Shaping a nanobody against a YlxR family protein

A tyrosine near the end of a helix marks this site on a YlxR family protein from Agrococcus, just ahead of a long, acidic loop. The binder is a 116-residue nanobody. All structures and outcomes here come from computed models of the interface, and none has been checked by experiment.

Target sequence, possibly one domain of the protein: MRTCLGCRKREAPSELLRLVARAGFATADQRRRLPGRGAWVHPTAECLAKAEPRLRRALKSDALDTSHLREYAELDSTESQNEGMKHTMDN

Starting nanobody: QVQLVESGGGLVRTGGSLRLSCAASGSDVSIILAKWYRQAPGLQREWIATINAFGDTSYASSVEGRFTGSRENEETVYLYLNNLEPEDTAVYYCEVRIASRGRTYWGQGTQVTVSS

Here is the predicted structure of the unmutated complex.
């Protein structure tokens, strides 16, 4: 059993998404293979939003960038603002 | 460094099918959001599908019921194109958000050509 960081309910781990801190970003560990401290969250927009302000403490990463976390549940058709300027080939 | 490559395009007859692939490579890549677009010559780029981190999908009305997006794994997503029509002829692009990089990436595009 694992506790959802968003809603605080206990769940089987198969019902939750594991998040870890990687390179300063909250990263989905879908295959549960990434090292380090993990936080567990229901794969819903509501629980991701509730978990977001708790992630830095939960992952012991004070500088964690969580700005993209809401995109995990996105189904929106809108392009990001960056892509609306031009299509770039430089990654 | 990240490289994002679309593949799977080609020439196909009306009614045919293709599978497009969007694959990210590099250290610590994990696609959290993938969006597919297409652009025919002289037209605006059109959004056609979204696949989120949970594998949920949404589609533009022009392709709903014919195209299906899916996740293979953290590094690769697919777009299955079925019952293709000449109007589907375009360059198809994927845009992905990679969690460890904090930005989005675009592939080079893959050409789909549907002949009558």
């Amino acid at each position: 059993m694992r506790t959802c960081l968003g809603c605080r309910k206990r769940e089987a781990p198969s019902e939750l998404l594991r998040l870890v801190a990687r390179a300063g970003f909250a990263t989905a560990d879908q295959r549960r293979r990434l090292p380090g401290r993990g936080a567990w969250v229901h794969p819903t927009a509501e629980c991701l939003a509730k978990a977001e302000p708790r992630l830095r403490r939960a992952l012991k990463s004070d500088a964690l960038d969580t700005s993209h976390l809401r995109e995990y549940a996105e189904l929106d058709s809108t392009e990001s603002q960056n892509e609306g300027m031009k299509h770039t080939m430089d990654n | 460094q990240v490289q994002l490559v679309e593949s799977g395009g080609g020439l196909v007859r009306t009614g045919g099918s293709l599978r497009l692939s969007c694959a990210a490579s590099g250290s610590d890549v994990s696609i959290i959001l993938a969006k597919w677009y297409r652009q025919a010559p002289g037209l605006q780029r059109e959004w056609i599908a979204t696949i989120n981190a949970f594998g949920d999908t949404s589609y533009a009305s022009s392709v709903e019921g014919r195209f299906t997006g899916s996740r293979e794994n953290e590094e690769t997503v697919y777009l299955y194109l079925n019952n293709l029509e000449p109007e589907d002829t375009a360059v198809y692009y994927c845009e992905v958000r990679i969690a460890s990089r904090g930005r989005t990436y675009w592939g080079q595009g893959t050409q789909v050509t549907v002949s009558s």

Numbering runs sequentially along each chain, not by an antibody scheme. The tyrosine is the target's Y72, and the loop begins at its A73. Substitutions are always in the nanobody. Each round modifies the reference, meaning the best design so far, and is compared with it.

Round 1. Problem: F54 in CDR2 nestles among the target's L17, P43, L48, Y72 and A73, while E95 in CDR3 only grazes the target's S80. What does F54I/E95I do? Solution: The variant ranks worse, and the starting design remains the reference. No reliable binding arrangement emerges. Isoleucine may fill this hydrophobic pocket less well than a ring, but the two substitutions cannot be separated.

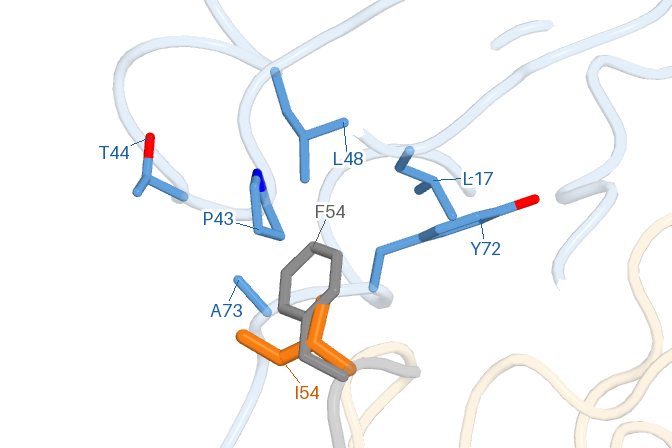
F54I overlaid on the earlier pose near target L17, P43, L48 and Y72, with the old side chain gray, the new one orange and target residues blue. Dashes in these pictures mark polar contacts in a single prediction; the text counts only contacts that most of the models share.

Round 2. Problem: L33 in CDR1 rests against the target's E74, and Y105 in CDR3 against the target's N91. How does L33Q/Y105T fare? Solution: Predicted affinity is lower, and the pair is dropped. The model cannot place the binder with confidence. Either the more polar glutamine or the smaller threonine could give up useful packing.

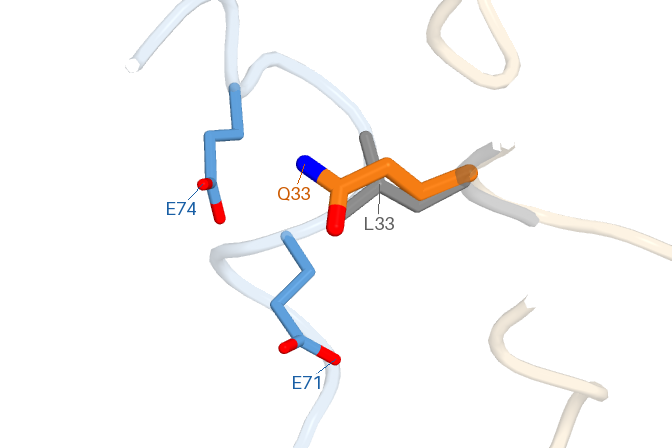
L33Q overlaid on the earlier pose, beside target E71 and E74.

Round 3. Problem: F54 occupies its pocket, while R97 in CDR3 contacts the target's H68 and E71, forming a salt bridge with the latter. What follows from F54P/R97Y? Solution: This pair is expected to reduce affinity and is not kept. Its placement is uncertain. Proline is small and constrains the backbone, and tyrosine lacks the charge for a salt bridge, so both are plausible causes.

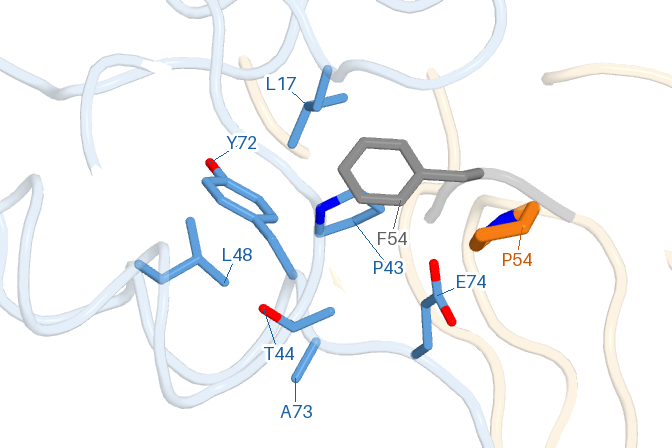
F54P with target residues including L17, P43, L48 and Y72.

Round 4. Problem: I32 in CDR1 touches only the target's Y72. What is the effect of I32F? Solution: It ranks better and becomes the reference. F32 lies against the target's H68, E71 and Y72, while the binder's R97 gives up its packing there but retains its salt bridge. The broad ring probably covers this face of the helix more fully than isoleucine can.

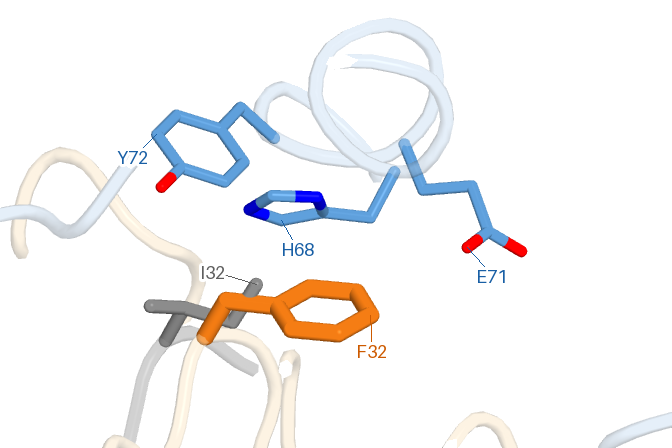
I32F beside target H68, E71 and Y72.

Round 5. Problem: S30 in CDR1 brushes the target's T27 and A28. How does S30F compare? Solution: Predicted affinity is essentially unchanged, so S30 stays. The new ring meets the target's A26, T27, A28 and Y72, and a few contacts elsewhere come and go. There is apparently room here, but the added packing brings no net benefit.

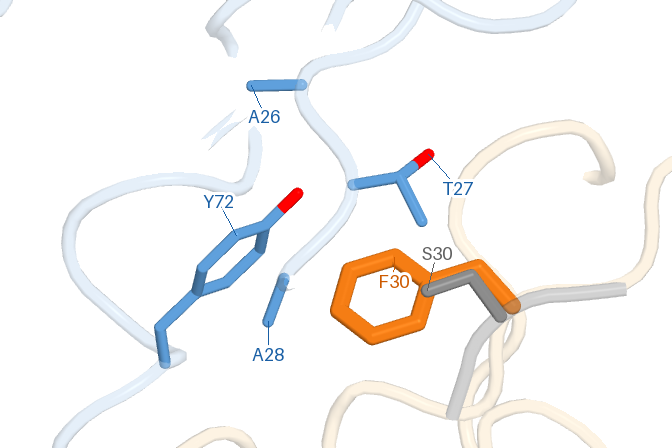
S30F beside target A26, T27, A28 and Y72.

Round 6. Problem: S58 in CDR2 contacts the target's L75 and hydrogen-bonds to its backbone, while A99 in CDR3 leans on the target's H68. What comes of S58A/A99H? Solution: Predicted affinity is higher, and both substitutions are carried forward. The binder shifts position, with A58 still against L75 but without the hydrogen bond. H99 packs against the target's T27, A28 and Y72, hydrogen-bonds to Y72, and bonds to H68 through its own backbone. A ring that can both pack and hydrogen-bond seems suited to this partly polar patch, though neither substitution can claim the gain alone.

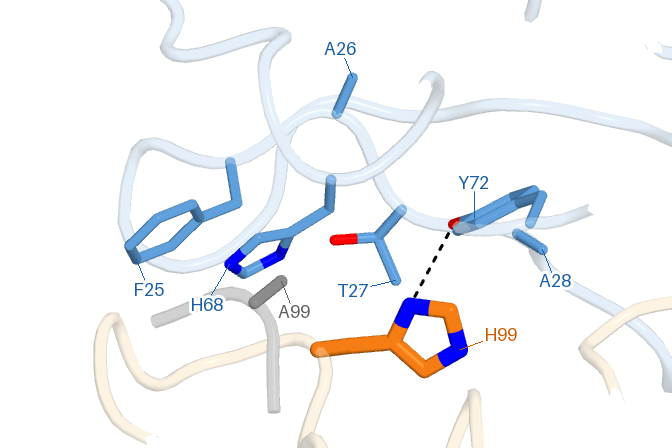
A99H with target residues including T27, A28, H68 and Y72.

Round 7. Problem: L33 lies against the target's E74. N52 in CDR2 contacts the target's Y72, A73 and L75 and hydrogen-bonds to the backbone of its A73 and E74. What does L33R/N52Q do? Solution: It ranks far worse and is discarded. The binder shifts, R33 forms a salt bridge with the target's E71, and Q52 bonds to the backbone of E71 and A73. Meanwhile the binder's K35 loses its salt bridge with the target's E74. The longer side chains may win new partners at the cost of the existing fit.

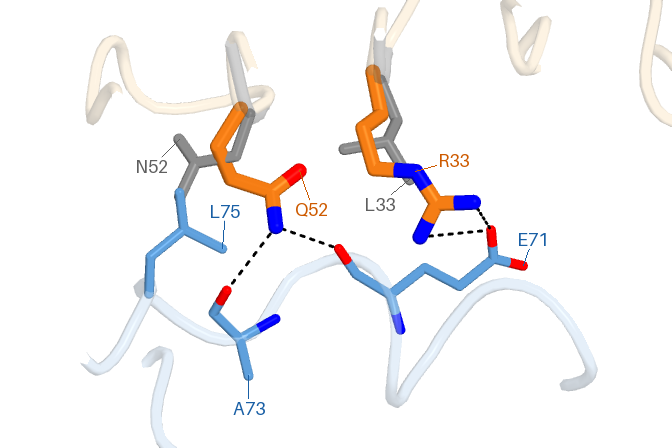
N52Q/L33R near target E71, A73 and L75, with the old binder overlaid on the new pose.

Round 8. Problem: With L33 against the target's E74 and R97 paired with the target's E71, how does L33Q/R97T fare? Solution: Predicted affinity is much lower, so the reference stands. No dependable model of the complex results. Threonine cannot keep the salt bridge, but L33Q also appears in round 2 and may contribute to both setbacks.

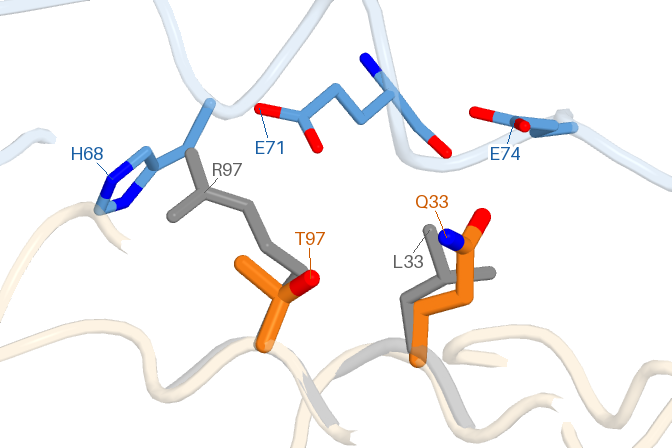
L33Q/R97T overlaid on the earlier pose, near target H68, E71 and E74.

Round 9. Problem: T50 in CDR2 touches the target's L75 and hydrogen-bonds to its backbone, while Y105 now has no consistent partner. What is the effect of T50E/Y105R? Solution: The pair is expected to reduce affinity sharply and is set aside. The binder finds no convincing position. A glutamate near the target's acidic E74 and D76 could be repelled, although Y105R may also matter.

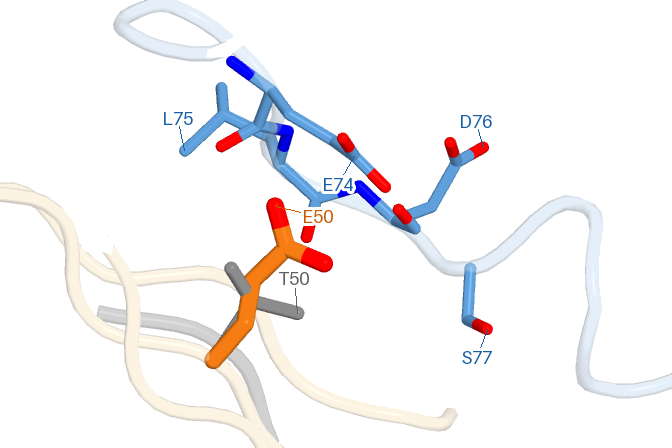
T50E overlaid on the earlier pose, beside target E74, L75, D76 and S77.

Round 10. Problem: F54 now contacts the target's T44 as well as L17, P43, L48, Y72 and A73. What happens with F54S? Solution: The design ranks far worse, and F54 is retained. The arrangement of the complex becomes uncertain. This single substitution shows that the position matters in the model, probably because a small, polar serine leaves the hydrophobic pocket mostly empty.

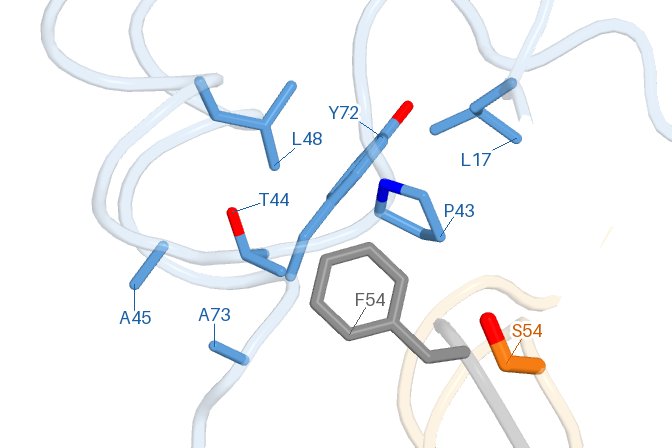
F54S overlaid on the earlier pose, among target residues including L17, P43, L48 and Y72.

Round 11. Problem: A58 sits against the target's L75. How does A58W compare? Solution: Predicted affinity is far lower, and alanine stays. No trustworthy pose is available to inspect. Serine and alanine both fit here, which suggests that tryptophan is too bulky to lie so close to the target's loop.

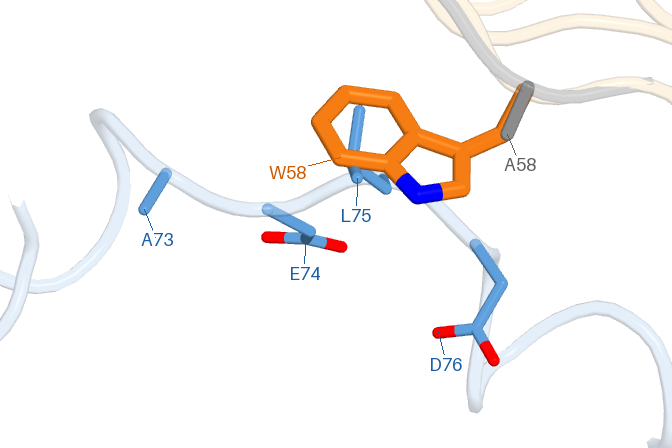
A58W overlaid on the earlier pose, beside target A73, E74, L75 and D76.

Round 12. Problem: A53 in CDR2 touches the target's Y72, and its backbone hydrogen-bonds to the target's Q30 and the backbone of Y72. R103 in CDR3 only skims the target's N91. What does A53T/R103S do? Solution: The pair ranks better and gives the new reference. T53 makes the same contacts as alanine, and S103 has no lasting partner. The contacts do not explain the gain.

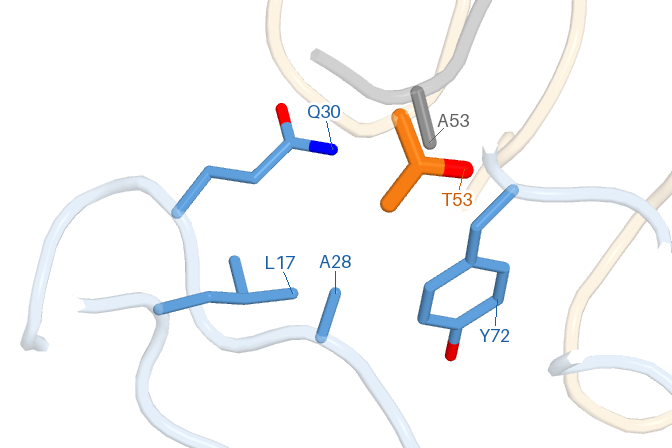
A53T near target L17, A28, Q30 and Y72.

Round 13. Problem: S30 makes no consistent contact with the target, and F54 fills its pocket. What follows from S30Q/F54W? Solution: Predicted affinity is much lower, and neither substitution is kept. The model yields no secure placement. Since position 30 tolerates phenylalanine in round 5, an oversized tryptophan in the pocket is the likelier cause, though it is not tested alone.

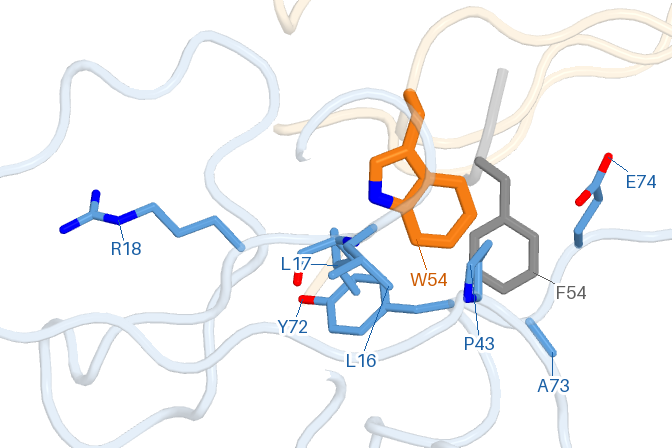
F54W with target residues including L17, P43, Y72 and A73.

Round 14. Problem: F32 covers the target's H68, E71 and Y72, while H99 packs and hydrogen-bonds among the target's T27, A28, H68 and Y72. How does F32L/H99A fare? Solution: It ranks far worse, leaving the reference as it is. The binder's position can no longer be modelled reliably. Removing two rings probably strips much of the packing around Y72, but the share of each is unknown.

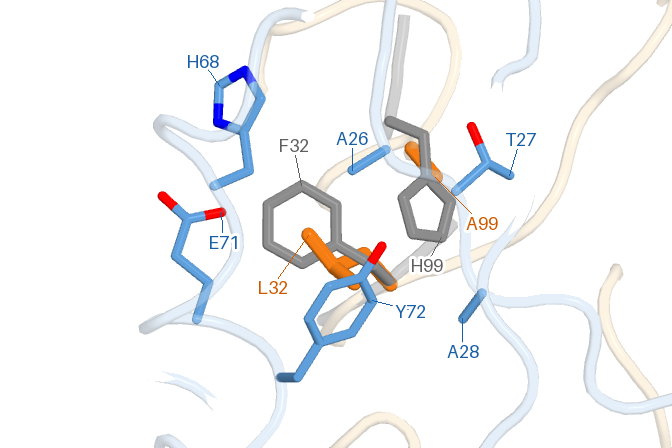
H99A/F32L near target T27, A28, H68, E71 and Y72.

Round 15. Problem: T53 touches the target's Y72 and makes backbone hydrogen bonds with it and the target's Q30, while S103 has no steady partner. What comes of T53L/S103R? Solution: The pair is expected to enhance affinity and becomes the reference. L53 keeps those contacts and adds packing against the target's A28 and Q30, though a few contacts elsewhere lapse. R103 finds no regular partner. With arginine restored, this design differs from that of round 6 only by A53L, so the gain over that design belongs to leucine, probably through its longer nonpolar reach.

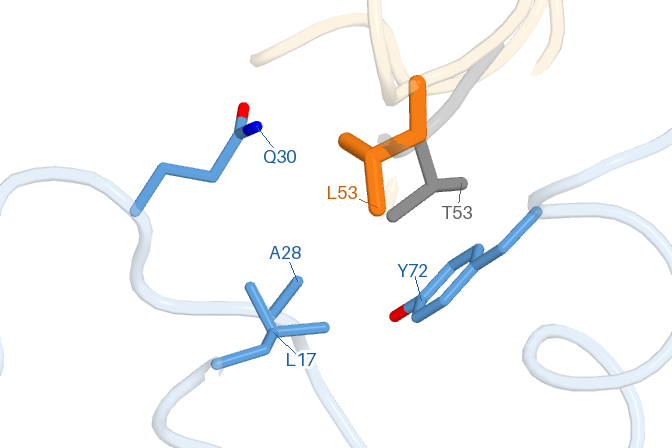
T53L near target L17, A28, Q30 and Y72.

Round 16. Problem: F32 spans the target's H68, E71 and Y72. What does F32I, a return to the starting residue, do in this setting? Solution: Predicted affinity is far lower, so F32 remains. I32 touches H68 and Y72 but misses E71. The binder's H99 also loses its packing against the target's A28 and Y72, and L53 its hydrogen bond to the target's Q30, despite some new contacts nearby. The ring appears to support its neighbours as well as cover the helix.

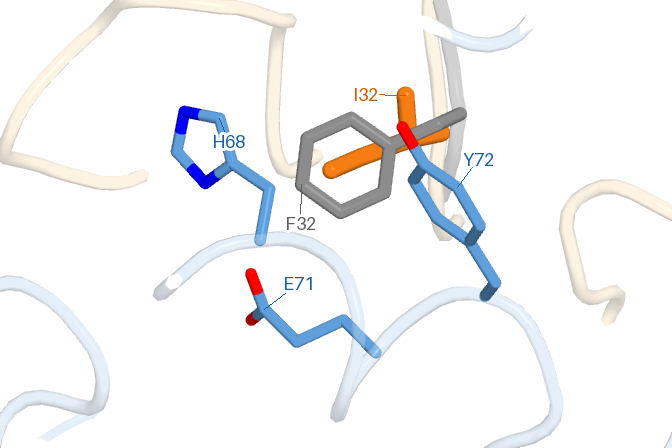
F32I beside target H68, E71 and Y72.

Round 17. Problem: L33 rests on the target's E74, and the backbone of R101 in CDR3 hydrogen-bonds to the target's H68. What is the effect of L33F/R101S? Solution: The variant ranks far worse and is dropped. It has no well-supported pose. Phenylalanine may crowd the space by E74. Serine could in principle keep the backbone bond, but losing a positive charge near this acidic site may also count.

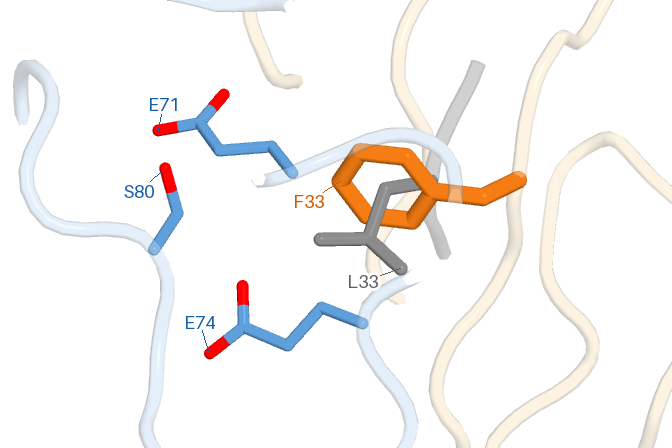
L33F overlaid on the earlier pose, near target E71, E74 and S80.

The best design overall comes from round 15 and carries I32F/A53L/S58A/A99H. It ranks far better than the start, and its interface is predicted with confidence.

Its sequence: QVQLVESGGGLVRTGGSLRLSCAASGSDVSIFLAKWYRQAPGLQREWIATINLFGDTAYASSVEGRFTGSRENEETVYLYLNNLEPEDTAVYYCEVRIHSRGRTYWGQGTQVTVSS

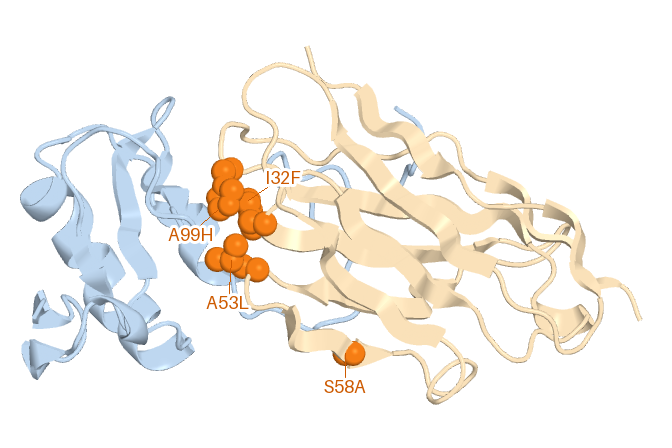
The whole final complex, with the target pale blue, the binder pale orange and the side chains that differ from the start as orange spheres.

For this target, the predictions favor a binder that surrounds Y72. Phenylalanine at binder position 54 fills the pocket between that tyrosine and the target's L17, P43, L48 and A73, and every variant replacing it ranks worse. Position 32 wants a ring across the target's H68, E71 and Y72, and position 53 suits a leucine reaching the target's A28 and Q30. Histidine at 99 offers packing and hydrogen bonding, though its benefit is seen only alongside S58A.

Along the target's acidic stretch, the favored design pairs the binder's R97, K35 and R45 with the target's E71, E74 and E79 respectively. Its compact T50 and N52 hydrogen-bond to the loop's backbone, and a small residue at 58 sits against the target's L75. Leucine is the safest choice at 33, although its replacements are tested only in pairs.

The predictions argue against a small polar residue at 54, isoleucine at 32 and great bulk at 58. More tentatively, they discourage tryptophan at 54, an acid at 50 and removing the charge at 97. Extra contacts alone do not ensure higher predicted affinity, as phenylalanine at binder position 30 shows.